Reshaping a minibinder for elongation factor Ts

Elongation factor Ts is a bacterial protein that helps elongation factor Tu exchange GDP for GTP during translation. The site considered here spans helix, strand and loop, with a largely hydrophobic patch bordered by charged side chains. All structures and binding outcomes below come from computation, and none was measured.

The target sequence: MTKKNKLSLDLIKKLREETGAGIMACRQALEKADNDFDQALEELKNRHQSLAAKKANRQTEEGKVFAYIHTDGKIGALVTLLCETDFVARTQDFAVLGKELTMQVVAMSPTNIQDLLSQNYIRDPQLTVNELVEKTIAKTGENIKIGDIVRLEI

The starting 68-residue binder: NKEKEKKEYMKELEGYLEKYKNGKISSDEAEKAITYLKKKLSSKDMAAVFKKVPDMDDDLLVDAVAKR

The two are predicted to dock like this:
Amino acid sequence: MTKKNKLSLDLIKKLREETGAGIMACRQALEKADNDFDQALEELKNRHQSLAAKKANRQTEEGKVFAYIHTDGKIGALVTLLCETDFVARTQDFAVLGKELTMQVVAMSPTNIQDLLSQNYIRDPQLTVNELVEKTIAKTGENIKIGDIVRLEI
Amino acid sequence: NKEKEKKEYMKELEGYLEKYKNGKISSDEAEKAITYLKKKLSSKDMAAVFKKVPDMDDDLLVDAVAKR
């Protein structure tokens, strides 16, 4: 295996792990970016944003409430996460997003949903929370919206 | 210089997290290390280290990145 081919496979693996995108989408992004990882990541973010924009007007009448209580029991959060069908609401991708959003709310104390969406994602600060949502929209094929957030602290 | 110090603190954090994951230190010891290193590293740098050590406790991540 040539040095270039080995590097490209390593970059595809890393890009898949960070984005959850399919292998072909990751390879196309790397080819467009001339194997520059940061540029390929940005290309995938742009693709996810475009896909989300096409779905943005779809009604989201299904979803779940997610909760996280921090270790000491003195801080907690609830987030409603909405999607188009109960099928997506039951997926692991949807559940992971919901839990990560509650952890984000506990950690970063957003003042409203727009503030939350603009924050850097605590697990991967290369992404904003909005980009994390757009990534999940791309993976599930459905519109997803944050409904309400609540944070309590004593 | 600050960049070299930052990398050294990040390596120190990684070491504590690996020890905790392997049962070499307690959760209390890991929390003390996180509390100390939060004074030295940004939330972004803390998060970057947690990405290197998979399957860490979610509560430790929240503690490491939460506002001071």
């Amino acid at each position: 295996m040539t040095k270039k081919n080995k590097l490209s496979l390593d970059l595809i693996k890393k890009l898949r792990e960070e984005t959850g995108a399919g292998i072909m989408a990751c390879r196309q992004a790397l080819e467009k970016a001339d194997n520059d990882f940061d540029q390929a990541l940005e290309e995938l973010k742009n693709r996810h944003q475009s896909l989300a924009a096409k779905k943005a007007n779809r009604q989201t009448e299904e979803g779940k409430v997610f909760a996280y209580i921090h270790t000491d029991g003195k801080i907690g959060a609830l987030v409603t996460l909405l999607c188009e069908t109960d099928f997506v609401a039951r997926t692991q991708d949807f559940a992971v997003l919901g839990k990560e959003l509650t952890m984000q709310v506990v950690a970063m104390s957003p003042t409203n949903i727009q503030d939350l969406l603009s924050q850097n994602y605590i697990r991967d600060p290369q992404l904003t929370v909005n980009e994390l949502v757009e990534k999940t929209i791309a993976k599930t094929g459905e519109n997803i919206k944050i409904g309400d957030i609540v944070r309590l602290e004593i | 210089n600050k960049e070299k110090e930052k990398k050294e603190y990040m390596k120190e954090l990684e070491g504590y997290l690996e020890k905790y994951k392997n049962g070499k230190i307690s959760s209390d010891e890991a929390e003390k290390a996180i509390t100390y290193l939060k004074k030295k590293l940004s939330s972004k740098d803390m998060a970057a280290v947690f990405k290197k050590v998979p399957d860490m406790d979610d509560d430790l991540l929240v503690d490491a990145v939460a506002k001071r």

At the start, the binder's fourth helix set Val62 against target Tyr68, His70, Met103 and Ala107, while its Asp58 formed salt bridges with target Lys99 and Arg123. The third helix lay along the target loop around Pro125. A script chose the substitutions, and each variant was built on and compared with the current lead, the best design so far.

Under D59Q+K67R, predicted binding was essentially unaffected. Binder Asp59 had hydrogen-bonded to target Tyr68, whereas glutamine rested against His70 and Thr71 without that bond. Position 67 stayed peripheral, and small contacts gained elsewhere may have offset the loss. The starting design remained the lead.

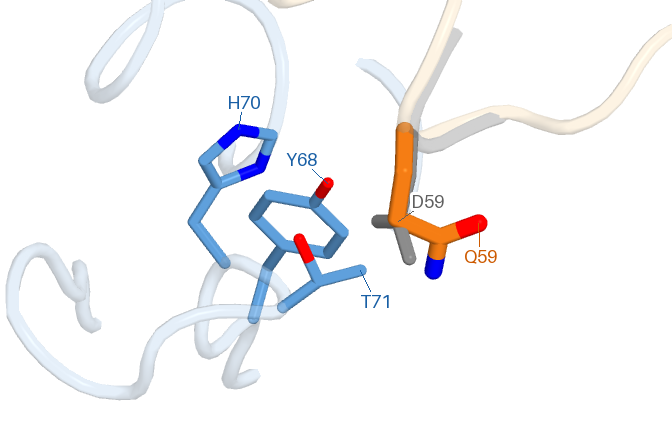
D59Q beside target Tyr68, His70 and Thr71, with the old side chain gray, the new one orange and target residues blue. Only one of the repeated predictions is pictured each time, with dashes for its possible hydrogen bonds; only those that persist from model to model count as bonds in the text.

After A48S+D63F, the binder showed a predicted gain in affinity and became the current lead. Neither new side chain did much directly: Ser48 grazed target Pro125, and Phe63 gave up aspartate's hydrogen bond to His70 for a glancing contact. However, binder Ala47 and Leu61 now reached target Ile122, and Lys51 hydrogen-bonded to Gln126, suggesting a better overall fit.

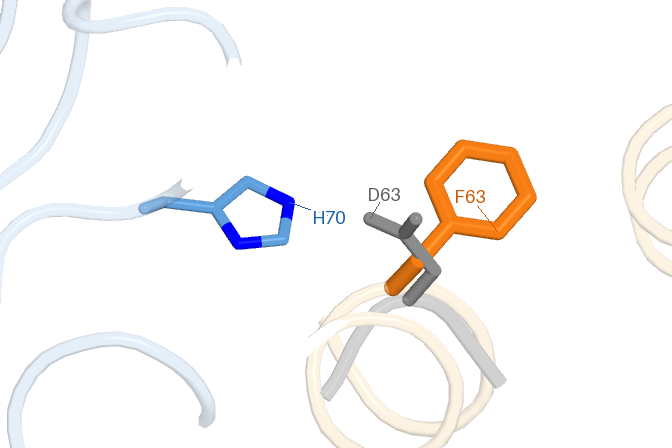
D63F near target His70.

With E5R+F63N, the modelled interaction was undermined, and the lead stood. Binder position 5 lay away from the target, and Asn63 brushed His70 much as phenylalanine had. Binder Asp59 gained contact with His70 while Ala47 lost Ile122, but these shifts do not clearly explain the decline.

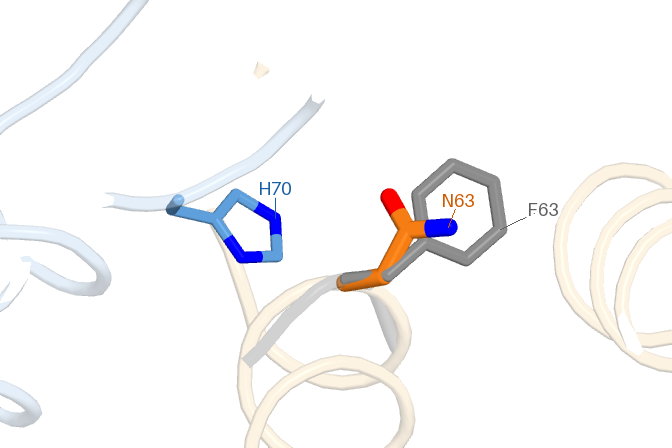
F63N near target His70.

The binder bearing D59L+L61V+V62M was predicted to engage far less tightly than the lead, and it could not be placed reliably. Leucine could not reproduce the bond to target Tyr68, valine shortened the side chain facing Ile122 and Arg123, and methionine may have crowded the space that held binder Val62. Any of these could have been responsible.

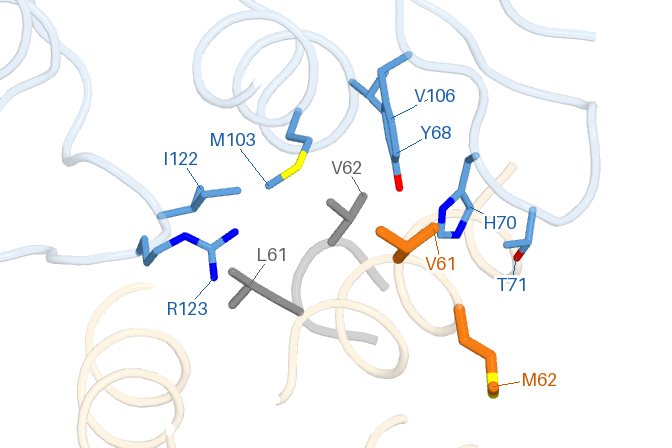
L61V and V62M laid onto the earlier design's pose, among target residues including Tyr68, His70, Met103, Ile122 and Arg123.

The K44L variant's predicted engagement remained steady. Leucine kept lysine's contact with target Pro125 and added Asn120, but extra hydrophobic contact at this edge apparently offered little, and it was not retained.

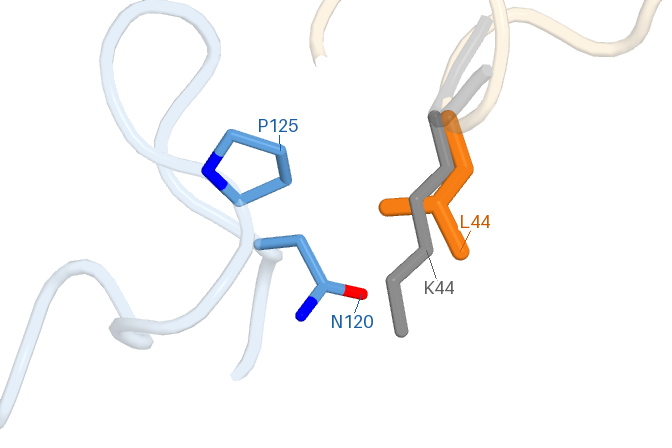
K44L beside target Asn120 and Pro125.

Per the model, A47D+K51E+L61M sharply lowered affinity, leaving no dependable bound structure. Aspartate put a charge where binder Ala47 had met nonpolar Ile122 and Pro125, and glutamate reversed the charge that had paired with target Glu18 and Asp124. Both are plausible penalties, though neither can be separated from the change to Leu61.

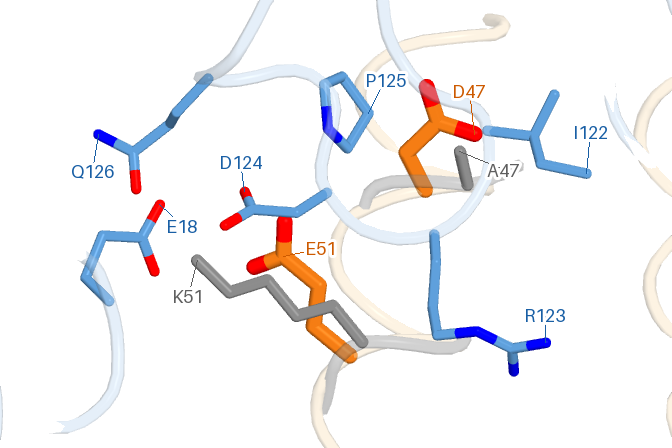
K51E and A47D near target Glu18, Ile122, Asp124, Pro125 and Gln126.

Under A66M, interaction with the target was favored in the prediction, making this the current lead. Alanine had reached only target Ala107, while methionine extended to His70 and Ile75 as well. Its long, flexible side chain probably filled hydrophobic space that had been left open. Binder Arg68 also gained a salt bridge with target Glu153.

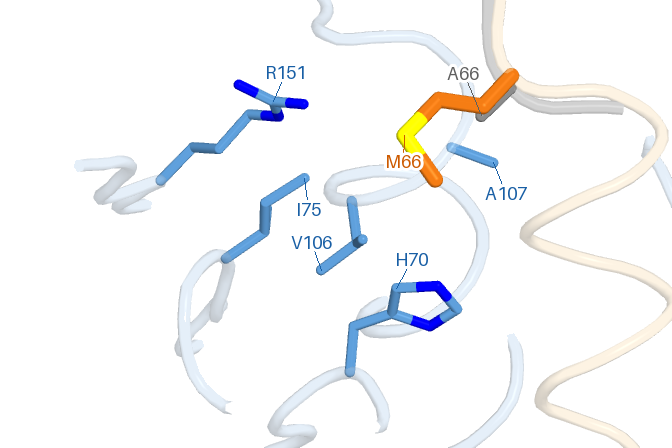
A66M among target His70, Ile75, Val106, Ala107 and Arg151.

After E31K, computed affinity was on a par with the lead, which stayed in place. This position on the binder's second helix made no steady target contact with either charge.

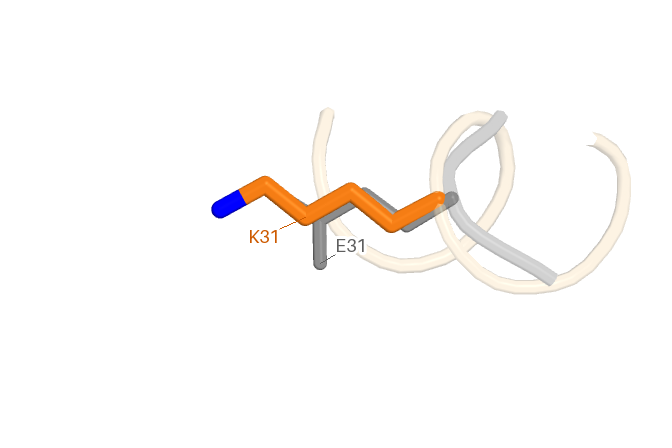
E31K, with no target residue close enough to be drawn.

With K44D+A47G+R68N, the predicted interaction was largely undisturbed, and the lead was unchanged. Binder Asp44 added a hydrogen bond to target Asn120, but glycine loosened the contact with Ile122 and Pro125, and Asn68 lost the salt bridge to Glu153. Gains and losses may have cancelled.

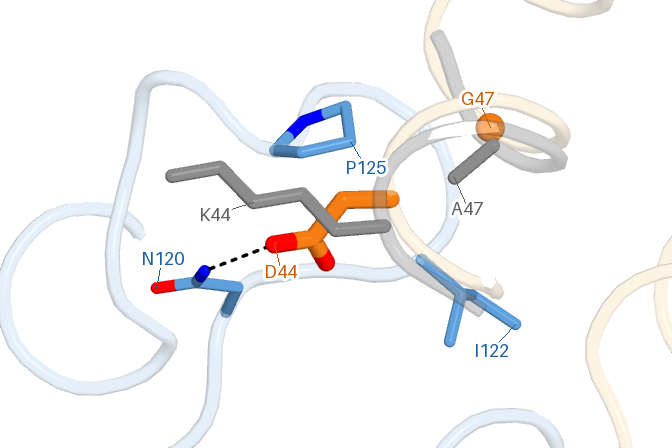
K44D and A47G beside target Asn120, Ile122 and Pro125.

The binder bearing D59N+M66I+R68Q was expected to engage less tightly than the lead and was set aside. Asn59 preserved the bond to target Tyr68. Shorter, branched Ile66 met Val106 and Ala107 but no longer His70 or Ile75, and neutral Gln68 gave up the Glu153 salt bridge, so the binder's tail seems the likelier source of the decline.

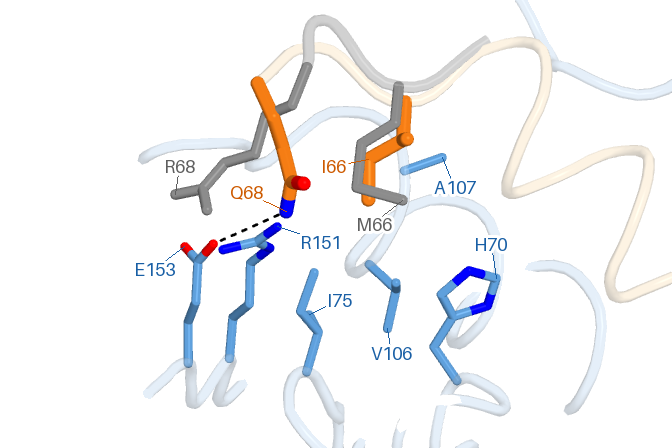
M66I and R68Q near target His70, Ile75, Val106, Ala107 and Glu153.

The K51R+D58L+F63V variant's predicted engagement faded drastically, and its placement was uncertain. Leucine removed the charge with which binder Asp58 had bridged target Lys99 and Arg123. That is a likely cost, although the replacements facing Asp124 and His70 may have contributed.

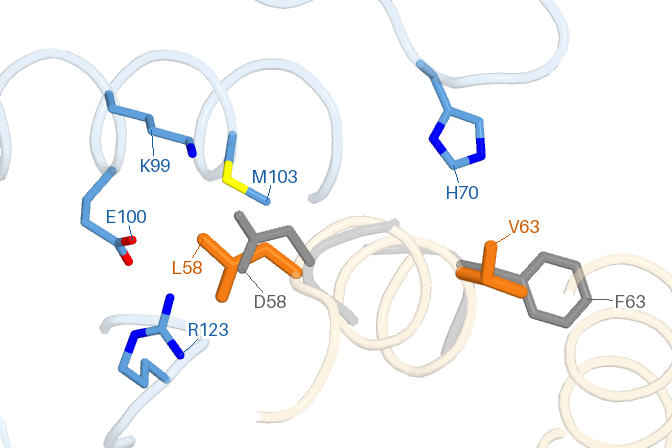
D58L and F63V near target His70, Lys99, Glu100, Met103 and Arg123.

Per the model, K51R+D58E greatly lowered affinity, despite preserving both charges. Arg51 kept the salt bridge to target Asp124 but lost the bond to Gln126. The longer Glu58 held Lys99, lost Arg123 and approached the like-charged Glu100, while binder Ala47 and Leu61 both slipped off Ile122. Side-chain geometry seems to matter here along with charge.

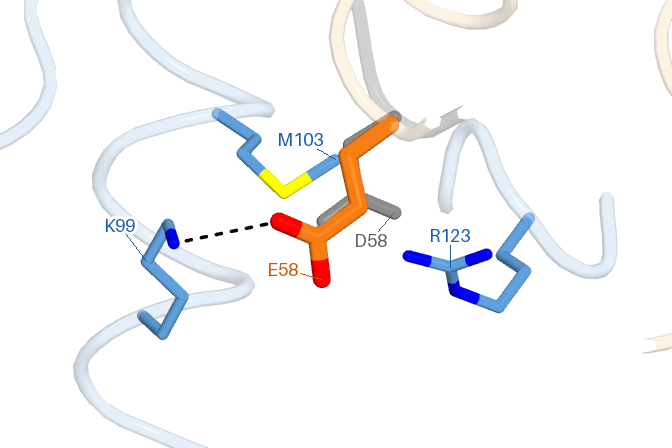
D58E beside target Lys99, Met103 and Arg123.

Under M66L, predicted binding was disfavored, so methionine stayed. Leucine kept target Ile75 and Ala107 but missed His70, and binder Arg68 picked up a salt bridge to Asp72. Hydrophobicity alone was apparently insufficient, perhaps because leucine lacks methionine's reach and flexibility.

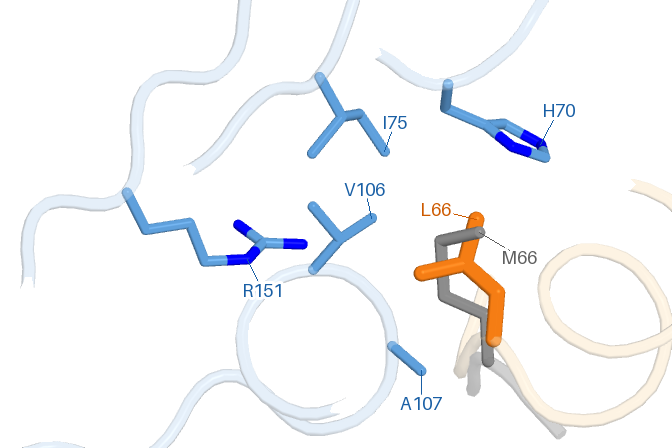
M66L among target His70, Ile75, Val106, Ala107 and Arg151.

After K44R+S48P+M66S, the binder showed a large predicted loss in affinity. Arg44 still met target Pro125, but small, polar Ser66 left His70 and Ile75 and scarcely reached Ala107. Pro48 may also have distorted the third helix, since binder Ala47 lost Ile122 and Lys51 lost its bond to Gln126.

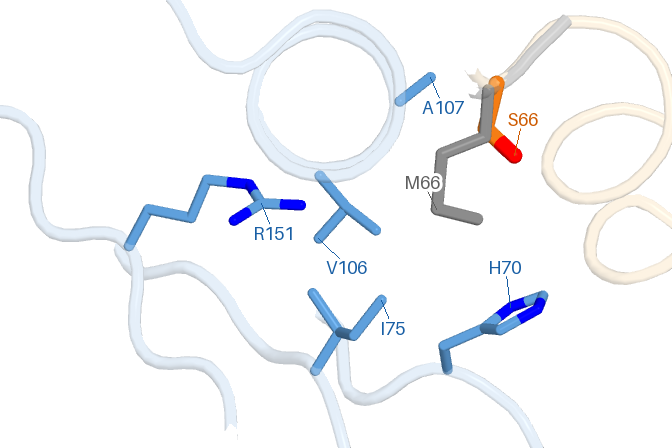
M66S near target His70, Ile75, Val106, Ala107 and Arg151.

With N1S+K44D+D57P, the modelled interaction was reinforced, and this became the current lead. Asp44 again hydrogen-bonded to target Asn120 while keeping Pro125, though binder Arg68 now sat near the like-charged Arg151. Ser1 and Pro57 made no steady target contacts, but proline might have stiffened the loop before the fourth helix. No single substitution can take the credit.

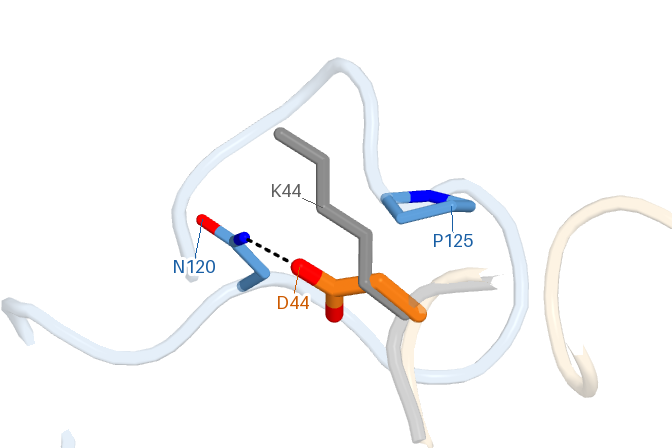
K44D beside target Asn120 and Pro125.

The binder bearing A47P was predicted to engage far less tightly than the lead, so alanine stayed. Proline kept target Ile122 and Pro125 and added Arg123, yet binder Leu61 lost Ile122, Lys51 lost Gln126, and Asp44 lay less closely against Asn120. Proline lacks the backbone NH that a helix uses for hydrogen bonding, so it probably disturbed its neighbors' alignment.

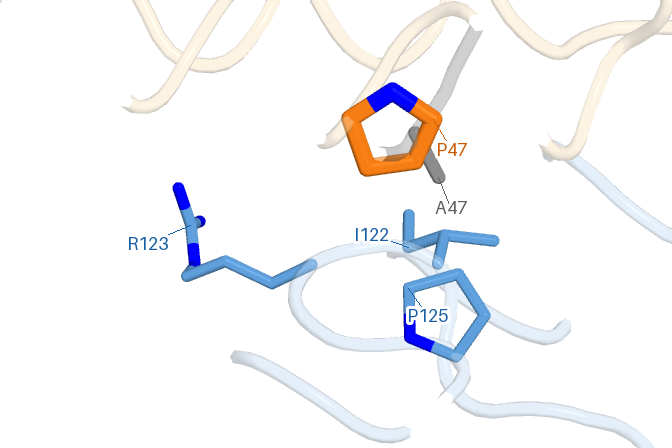
A47P beside target Ile122, Arg123 and Pro125.

The S48Y+R68H variant's computed engagement stayed about level, and it was not adopted. Tyr48 only skimmed target Pro125, as serine had. His68 shed both the attraction to Glu153 and the repulsion from Arg151, which may have balanced out.

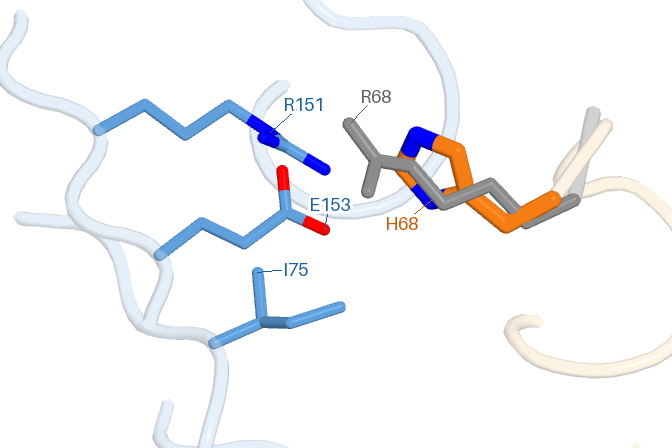
R68H near target Ile75, Arg151 and Glu153.

Per the model, K51R+M66Y lowered affinity. Arg51 again held target Asp124 without bonding to Gln126. Tyr66 kept Ile75 and Ala107 and hydrogen-bonded to Glu153, but binder Arg68 moved away from Glu153 and Arg151. The new bond evidently did not outweigh the other changes.

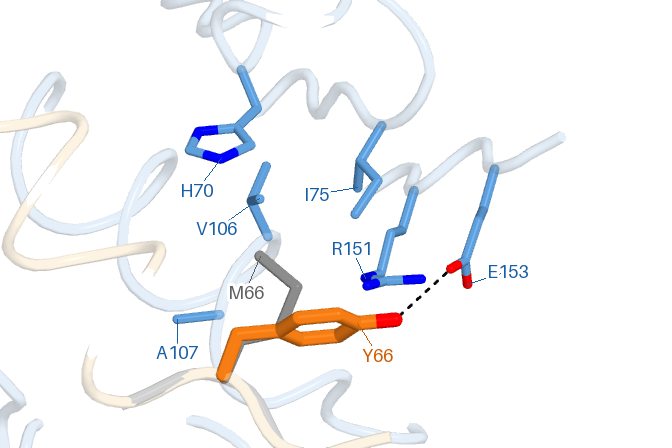
M66Y near target Ile75, Ala107, Arg151 and Glu153.

The best design therefore carried N1S+K44D+A48S+D57P+D63F+A66M. It had a confidently modelled interface and was predicted to bind far better than the start.

The final sequence: SKEKEKKEYMKELEGYLEKYKNGKISSDEAEKAITYLKKKLSSDDMASVFKKVPDMPDDLLVFAVMKR

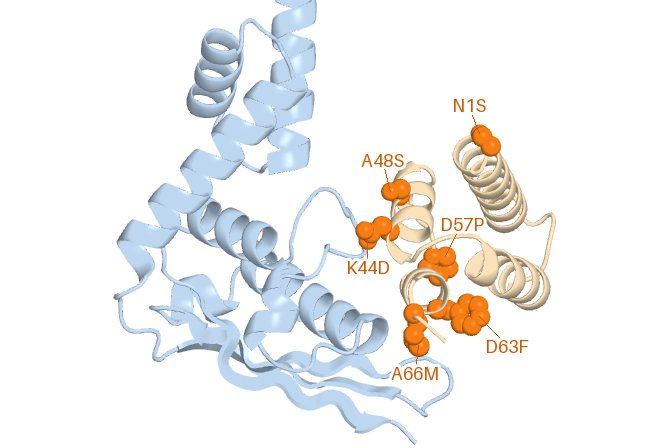
The final complex, with the target pale blue, the binder pale orange and side chains that differ from the start as orange spheres.

For this target, the predictions favor a hydrophobic core of binder Val62 against Tyr68, His70, Met103 and Ala107, with Leu61 and Val65 against Ile122. They favor long, flexible methionine at binder position 66 for target Ile75 and Ala107, and small, helix-friendly alanine at 47 for Ile122 and Pro125. Around that core, they favor binder Asp58 for target Lys99 and Arg123, Lys51 for Asp124 and Gln126, and hydrogen-bonding side chains at 59 for Tyr68 and at 44 for Asn120. The preferences at 51, 58, 59, 61 and 62, and for aspartate at 44, rest on combined substitutions, and Val65 was never varied.

Binder positions 31, 44, 48, 67 and 68 appeared more forgiving, while Phe63 came with a predicted gain that its own contacts did not explain. The predictions argue against proline within the third helix, negative charge at 47 or 51, and shortening or branching at 66. They also urge caution with longer side chains at 51 and 58, even when the charge is preserved.